Side-chain swaps in a nanobody against a helix-turn-helix protein

The target is a DNA-binding helix-turn-helix protein from Bacillota.

Target sequence: MPLENIQTIFDNKLKDPQYKESYLKEKAMLASAVAITKAREAAGLTQRELAERSGVPQSTIARIERGYNTSIDTLSKIAFALNKRVKISFI

Starting nanobody, numbered sequentially along the chain like the target: QLQLVETGGGLVKPGGSLRLSCVVSGFSISDQAFAWVRQAPGKELEWVSSILGSAGETYYEDSVKGRFTISTDNAKNTLYLQMSSLKPEDTAVYYCARTFAPIGTDFLDHWGQGTQVTVSS

Modelled complex:
């Protein structure tokens, strides 16, 4: 049986405020994960090497890169180790 | 506009291998997360594997771990699913999709048209 059009399914789900909140939360955490992974690899560092430079445990870096939540303090340590800055905006 | 086109499906014997391809256009795969999902006849959509950006973390559903490998080729903006040790239970239409979660099917916002994989004697 062919799947329903995904855009229609997704658009309908977004009408539910609880789903929309969860979606936006997941999207933000995933954006952080992708950004950190991209920056770390551009610097030529393994997760272990980034942990050594940042003082953040390697297991914490791995969790962040898997899309799990983290604190601004932790992001700031990682950013500094990568010669980057954290920018925060509400849109 | 994001477009996803799956290819590489076919008929294969148990124990065989296939590589599925998903050509992505409209967005760079290095900036997005993607999943392979599948649907067998009469069954619900099942998450198979995810990758967070082109070189990011990979995830696999328990029943495919060690047999399937998700990967990317940035130069071709293409996502792959290498399937080995295929079983009749892997028979399904396989879709690549953009996801906003590391696992599961709850946050997919775009799918391709799918490619049929049939594992049969």
């Amino acid at each position: 049986m062919p799947l329903e059009n995904i855009q229609t399914i997704f658009d309908n789900k977004l009408k539910d405020p609880q789903y929309k909140e969860s979606y936006l939360k997941e999207k933000a955490m995933l954006a952080s994960a992708v950004a950190i992974t991209k920056a770390r690899e551009a610097a030529g560092l393994t997760q272990r090497e980034l942990a050594e430079r940042s003082g953040v445990p390697q297991s914490t870096i791995a969790r962040i890169e898997r899309g799990y939540n983290t604190s601004i303090d932790t992001l700031s340590k990682i950013a500094f180790a990568l010669n980057k800055r954290v920018k925060i905006s509400f849109i | 506009q994001l477009q996803l086109v799956e290819t590489g499906g076919g008929l294969v014997k148990p124990g065989g291998s296939l590589r599925l391809s998903c050509v992505v256009s409209g967005f760079s795969i290095s900036d997005q997360a993607f999943a392979w999902v599948r649907q067998a006849p009469g069954k619900e959509l099942e998450w198979v594997s995810s990758i967070l950006g082109s070189a990011g973390e990979t995830y696999y559903e328990d029943s495919v771990k060690g047999r399937f490998t998700i990967s990317t080729d940035n130069a071709k903006n293409t996502l792959y699913l290498q399937m080995s040790s295929l079983k009749p239970e892997d028979t399904a239409v396989y879709y690549c999709a953009r996801t906003f979660a590391p696992i599961g099917t709850d946050f997919l916002d775009h799918w391709g048209q799918g490619t049929q994989v049939t594992v049969s004697s």

All structures and binding outcomes here come from computational prediction, and none has been measured.

L52W/F107Y, placed in the starting design, our first reference, shifts predicted binding unfavorably. In the reference, Leu52 in the binder's CDR2 loop rests against target Leu30 and Arg66, while Phe107 in CDR3 nestles among target Tyr19, Ser22, Tyr23 and Glu26. Both swaps add bulk, so crowding is plausible, but the mutant has no reliable modelled pose in which to check this.

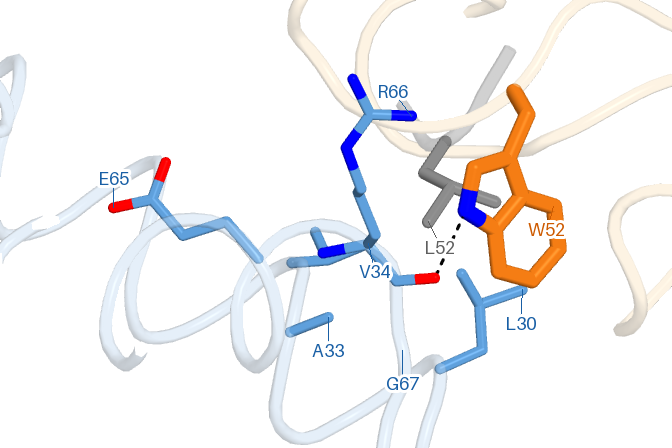
L52W is shown with the old side chain in gray, the new one in orange, and target residues including Leu30, Val34 and Arg66 in blue. In every panel, a dashed line is a polar contact in that particular model; the text counts only contacts that most of the models share.

The L108Y/D109E mutant is predicted to be impaired in binding. Both CDR3 positions lie by target Phe10, which Leu108 only grazes and Asp109 leans against. Glutamate keeps the charge but reaches farther, and tyrosine adds a large ring. Either could spoil the fit, though the mutant's placement is too uncertain to say which.

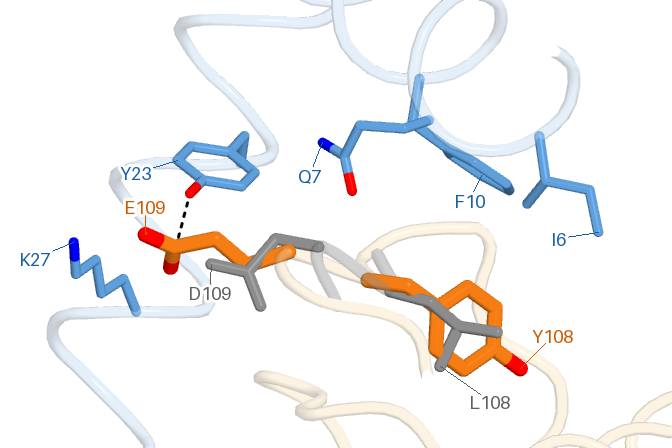
L108Y/D109E is shown near target Ile6, Gln7, Phe10, Tyr23 and Lys27.

For D31K/D106S, computed affinity falls far below that of the reference. Asp31 in CDR1 forms a salt bridge with target Lys38, and Asp106 in CDR3 hydrogen-bonds through its backbone to target Tyr19. No dependable pose emerges after the swaps. Lysine at 31 would turn attraction into repulsion, a likely cost, but the serine may contribute too.

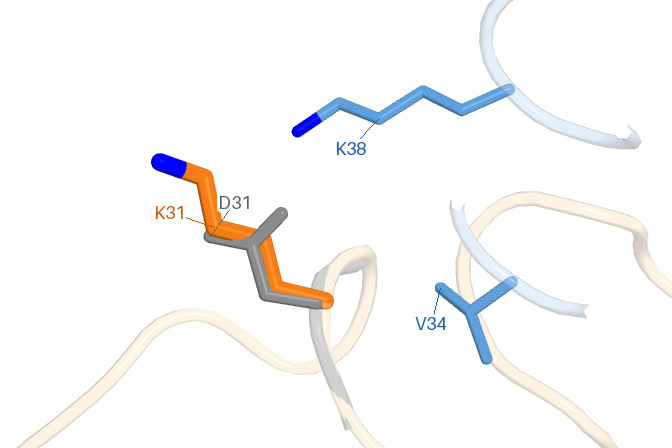
D31K is laid onto the reference pose beside target Val34 and Lys38.

Putting E57L/F100L into the reference shifts modelled binding sharply for the worse. Glu57 in CDR2 lies against target Arg66, and Phe100 in CDR3 against target Tyr23 and Lys27. The mutant cannot be placed with confidence. It gives up both an acid beside a positive residue and a broad aromatic face, and either loss could matter.

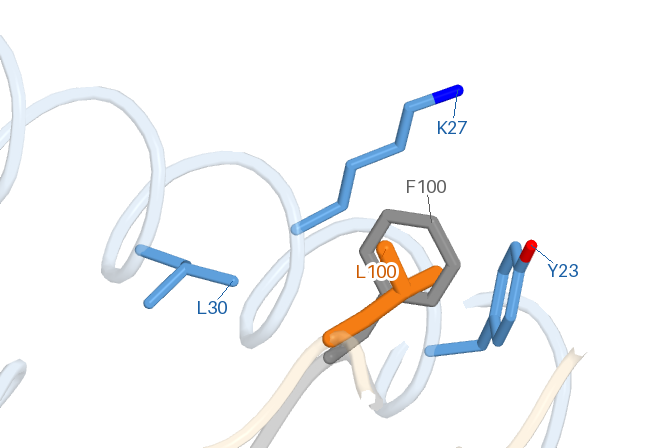
F100L is shown with target Tyr23, Lys27 and Leu30.

In predicted binding, the D106F/D109L mutant is severely impaired. The two CDR3 aspartates, which meet target Tyr19 and Phe10 respectively, become hydrophobic, and the new contacts are unresolved. Aromatic neighbors might seem to invite greasy side chains, but this part of the target also offers polar groups, which may suit the aspartates better.

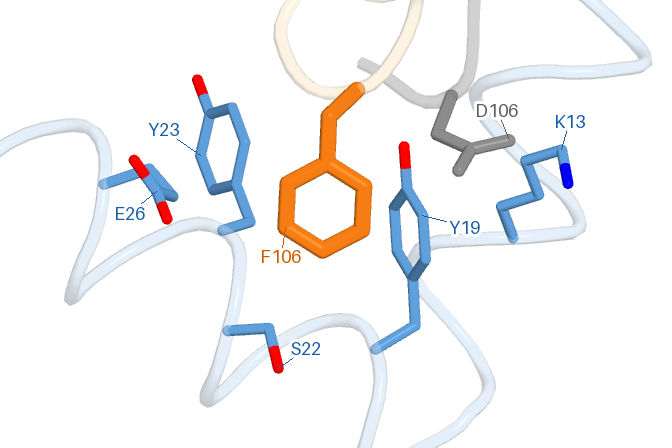
D106F is shown among target Lys13, Tyr19, Ser22, Tyr23 and Glu26.

With A33G alone, expected affinity is diminished relative to the reference. Binder Ala33, in CDR1, sets its methyl group against target Leu30. Glycine removes that group and frees the backbone, and either effect might explain why this mutant finds no convincing pose.

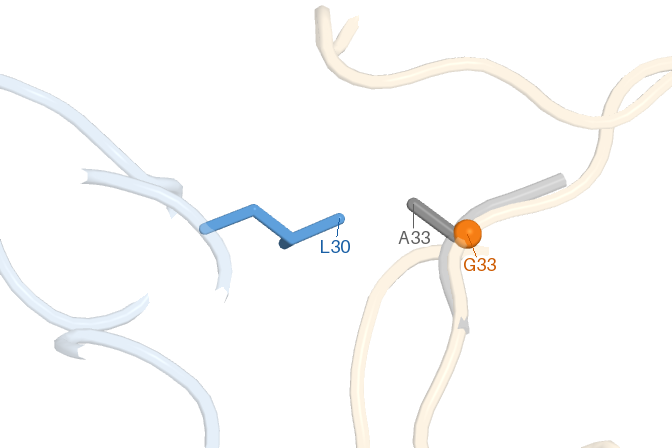
A33G is shown next to target Leu30.

D31E/D109Y moves predicted binding strongly in the unfavorable direction. Glutamate could in principle preserve binder Asp31's salt bridge to target Lys38, although with a longer reach. Tyrosine replaces the compact Asp109 with a large neutral ring beside target Phe10. The second swap is chemically more drastic, but with both made together and no trustworthy pose, the blame cannot be divided.

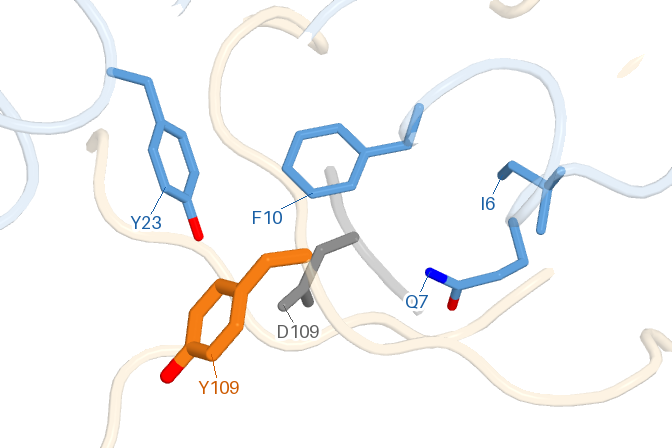
D109Y is shown with target Ile6, Gln7, Phe10 and Tyr23.

The Q32Y mutant shows improved binding in the prediction and becomes the reference. Neither glutamine nor tyrosine at this CDR1 position keeps a consistent contact with the target. The changes appear elsewhere: binder Ser30 gains a hydrogen bond to target Lys38, and binder Ser54 settles against target Val34 and Thr37, while binder Leu52 leaves target Leu30. The ring may help by shaping the loops that do touch the target.

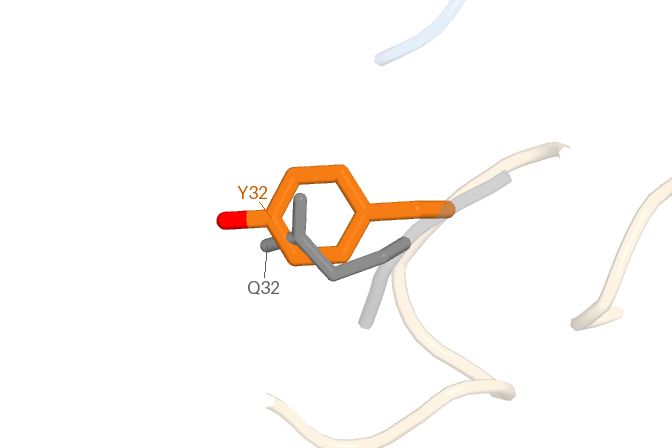
Q32Y is shown with no target residue near enough to draw.

For D106T/L108G, modelled affinity drops below that of the new reference. Binder Thr106 lacks the backbone hydrogen bond that Asp106 makes to target Tyr19, while position 108 still just brushes target Phe10. Between them, Phe107 loses its packing against target Ser22 and Glu26, which suggests that the loop has shifted. New contacts from binder Leu45 to target Ile6 and from binder Ala101 to target Glu26 apparently do not compensate.

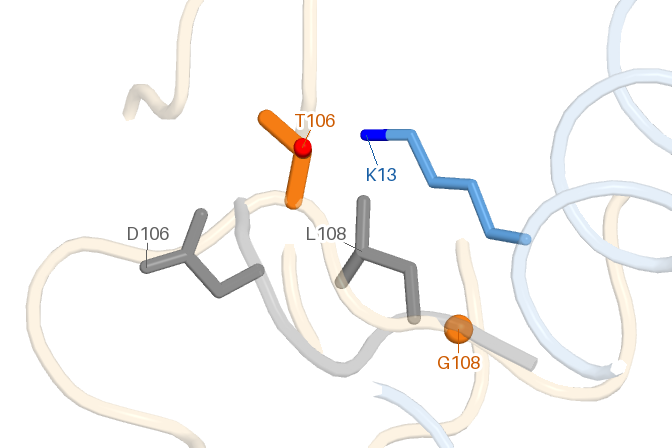
D106T/L108G is shown with target Lys13.

A33G/T99A, added to the reference, shifts predicted binding favorably, and both swaps are carried forward with Q32Y. Binder Gly33 now only skims target Leu30, as CDR3 position 99 does before and after. Farther along CDR3, the backbone hydrogen bond to target Tyr19 passes from Asp106 to Phe107, and Asp106 lies against that tyrosine instead. The gain comes despite binder Arg98 approaching the like-charged target Lys27, and binder Leu52 and Ser54 losing touch with target Arg66 and Val34 respectively.

Recall that A33G alone is unfavorable in the starting design. Here it has both Tyr32 and Ala99 for company, so the smaller residues may let the loops settle differently, or T99A may simply outweigh a cost of the glycine.

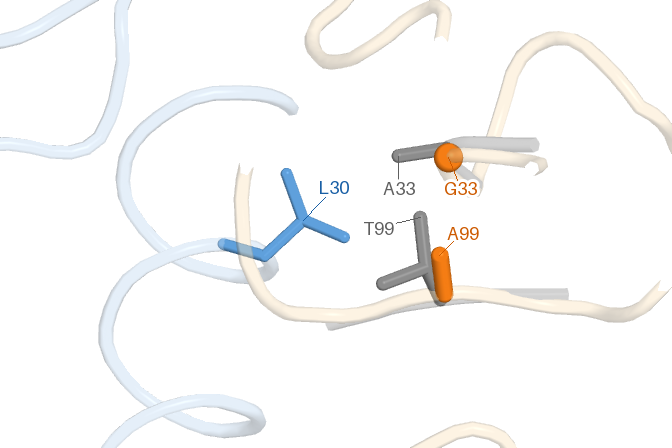
A33G/T99A is shown beside target Leu30.

The D31G/S54D mutant is heavily impaired in computed binding. Glycine deletes the binder's salt bridge to target Lys38, and aspartate brings a charge to the spot where Ser54 of CDR2 sits against target Thr37. Partly burying a charge is usually costly, so both swaps are suspects, and the pose is too uncertain to narrow things down.

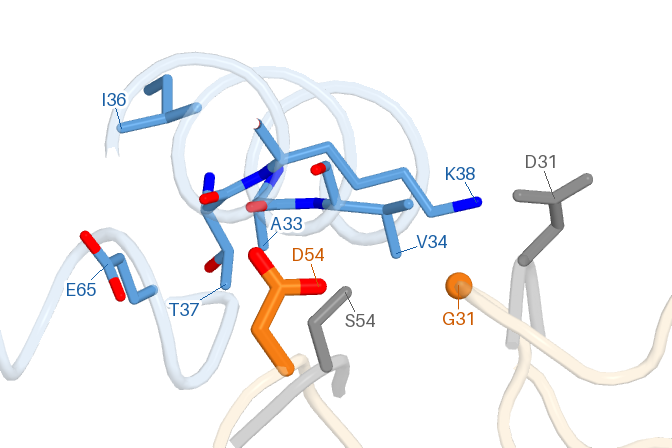
D31G/S54D is laid onto the reference pose near target Val34, Thr37, Lys38 and Glu65.

With A55S/E57Q, predicted affinity improves, and this mutant takes over as the reference. In CDR2, Ala55 has no lasting contact beforehand, whereas Ser55 lightly touches target Thr37 and Glu65. Binder Gln57 stays against target Arg66 but gives up the glutamate's salt bridge, so that charge pair appears dispensable. Binder Ser54 also regains target Val34, and binder Arg98 no longer sits close to target Lys27. Neutral polar groups may suit this patch of mixed charges, though neither swap can be credited alone.

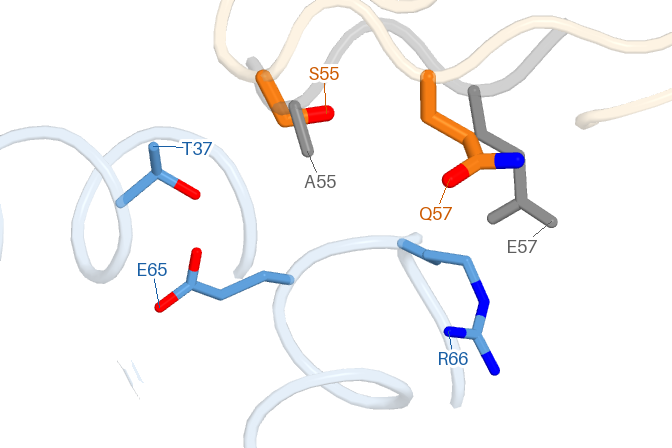
A55S/E57Q is shown with target Thr37, Glu65 and Arg66.

Introducing F100E shifts expected binding unfavorably. Binder Phe100 covers target Tyr23, Lys27 and Leu30. Glutamate keeps the first two contacts and even forms a salt bridge with Lys27, but it loses Leu30, and binder Arg98 again comes near that lysine. A new charge pair seems to be worth less here than the ring's nonpolar packing, a reading that also fits the earlier mutant containing F100L.

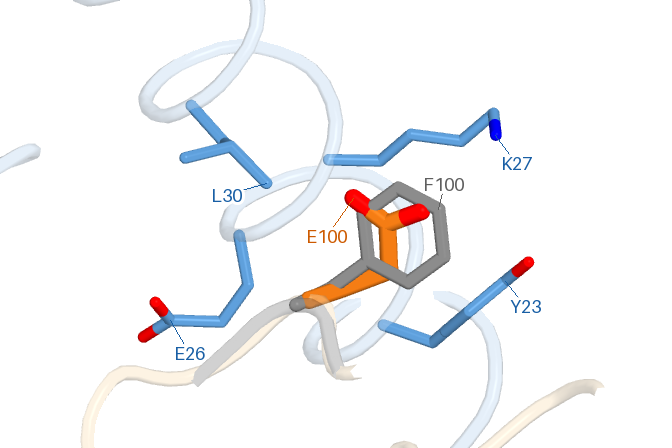
F100E is shown among target Tyr23, Glu26, Lys27 and Leu30.

Binding of the H110N mutant is predicted to be greatly impaired. His110 in CDR3 hydrogen-bonds to target Gln7 in the starting design, but hardly reaches it in the current reference, and the mutant yields no reliable pose. So faint a contact does not explain so large a loss.

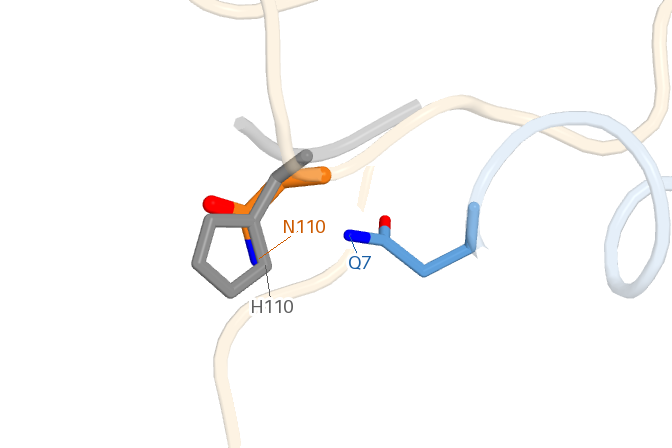
H110N is laid onto the reference pose beside target Gln7.

For D31S/S55R, modelled affinity is much diminished against the reference. Binder Ser31 still reaches target Lys38, but with a hydrogen bond in place of the salt bridge. Binder Arg55 presses on target Thr37, while its neighbor Ser54 loses both target Val34 and Thr37. The missing charge attraction, displacement of CDR2 by the long arginine, or both could be responsible.

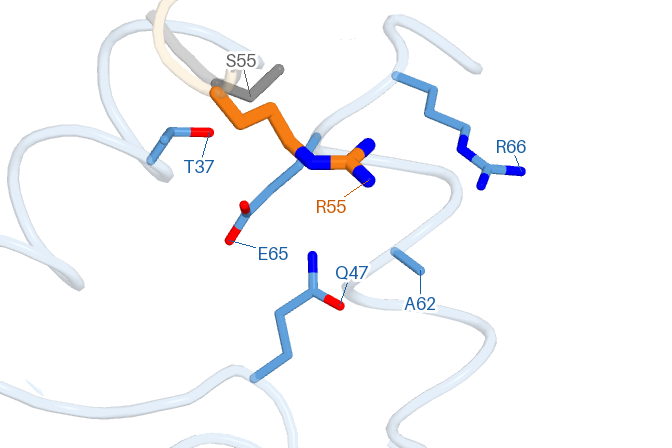
S55R is shown with target residues including Thr37, Glu65 and Arg66.

Y32M/D109Q, placed in the reference, causes a large unfavorable shift in predicted binding. Binder Tyr32 only grazes target Leu30 at this stage, but binder Asp109 is well connected: its backbone hydrogen-bonds to target Gln7, it rests on target Phe10, and it hydrogen-bonds to target Tyr23. The mutant's own contacts cannot be assigned. A longer, neutral glutamine may disrupt that network, and methionine may undo the tyrosine's indirect benefit.

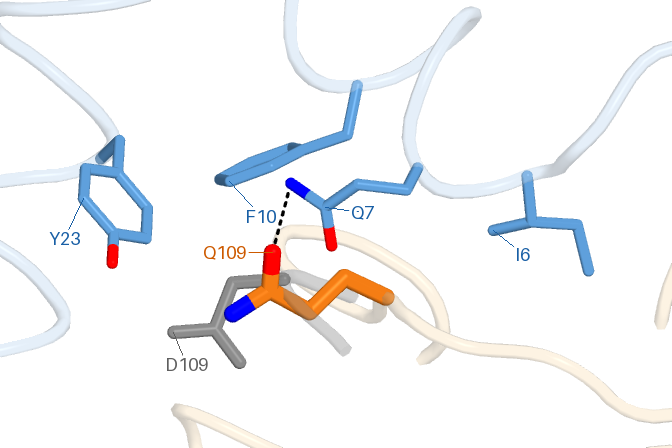
D109Q is shown near target Ile6, Gln7, Phe10 and Tyr23.

The best design overall carries Q32Y/A33G/A55S/E57Q/T99A. It is predicted to bind far better than the start, with moderate confidence in its modelled interface.

Final sequence: QLQLVETGGGLVKPGGSLRLSCVVSGFSISDYGFAWVRQAPGKELEWVSSILGSSGQTYYEDSVKGRFTISTDNAKNTLYLQMSSLKPEDTAVYYCARAFAPIGTDFLDHWGQGTQVTVSS

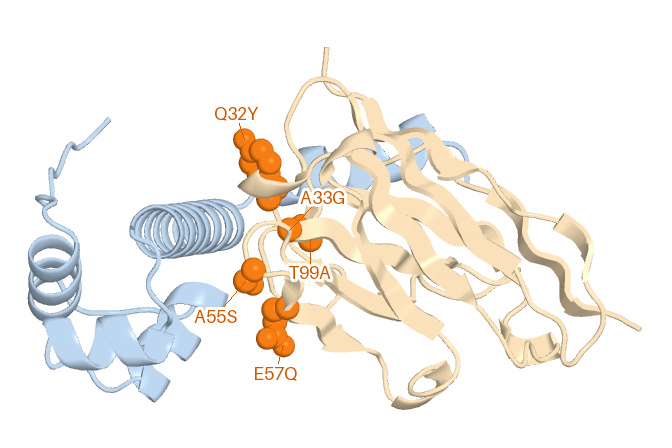
The whole final complex is shown with the target in pale blue, the binder in pale orange, and the side chains that differ from the start as orange spheres.

Against this target, the predictions favor a CDR3 that combines aromatic rings with short acids. Phe100 covers target Tyr23, Lys27 and Leu30, and Phe107 fits among target Tyr19, Ser22, Tyr23 and Glu26. In the final model, binder Asp106 pairs with target Lys13, and binder Asp109 links target Gln7, Phe10 and Tyr23. His110 is preferred over asparagine for unclear reasons. Framework residues Leu45, Tyr95 and Trp111 gather around target Ile6, though no swap tests them.

In CDR1, the predictions favor Asp31 facing target Lys38, supported by Ser30, and a tyrosine at 32. Binder Gly33 is favored only in the company of Tyr32 and Ala99. In CDR2, they favor Leu52 against target Leu30 and Arg66, small neutral serines at 54 and 55 near target Thr37, and Gln57 along target Arg66.

The changes to avoid are trading away the ring at binder position 100 and, more tentatively, adding large or charged side chains at 52, 54 or 55. Every mutant that replaces binder Asp31, Asp106 or Asp109 is also predicted to bind less well. Those swaps always come with a partner, so the case for keeping the three aspartates rests on a repeated pattern and on their modelled contacts.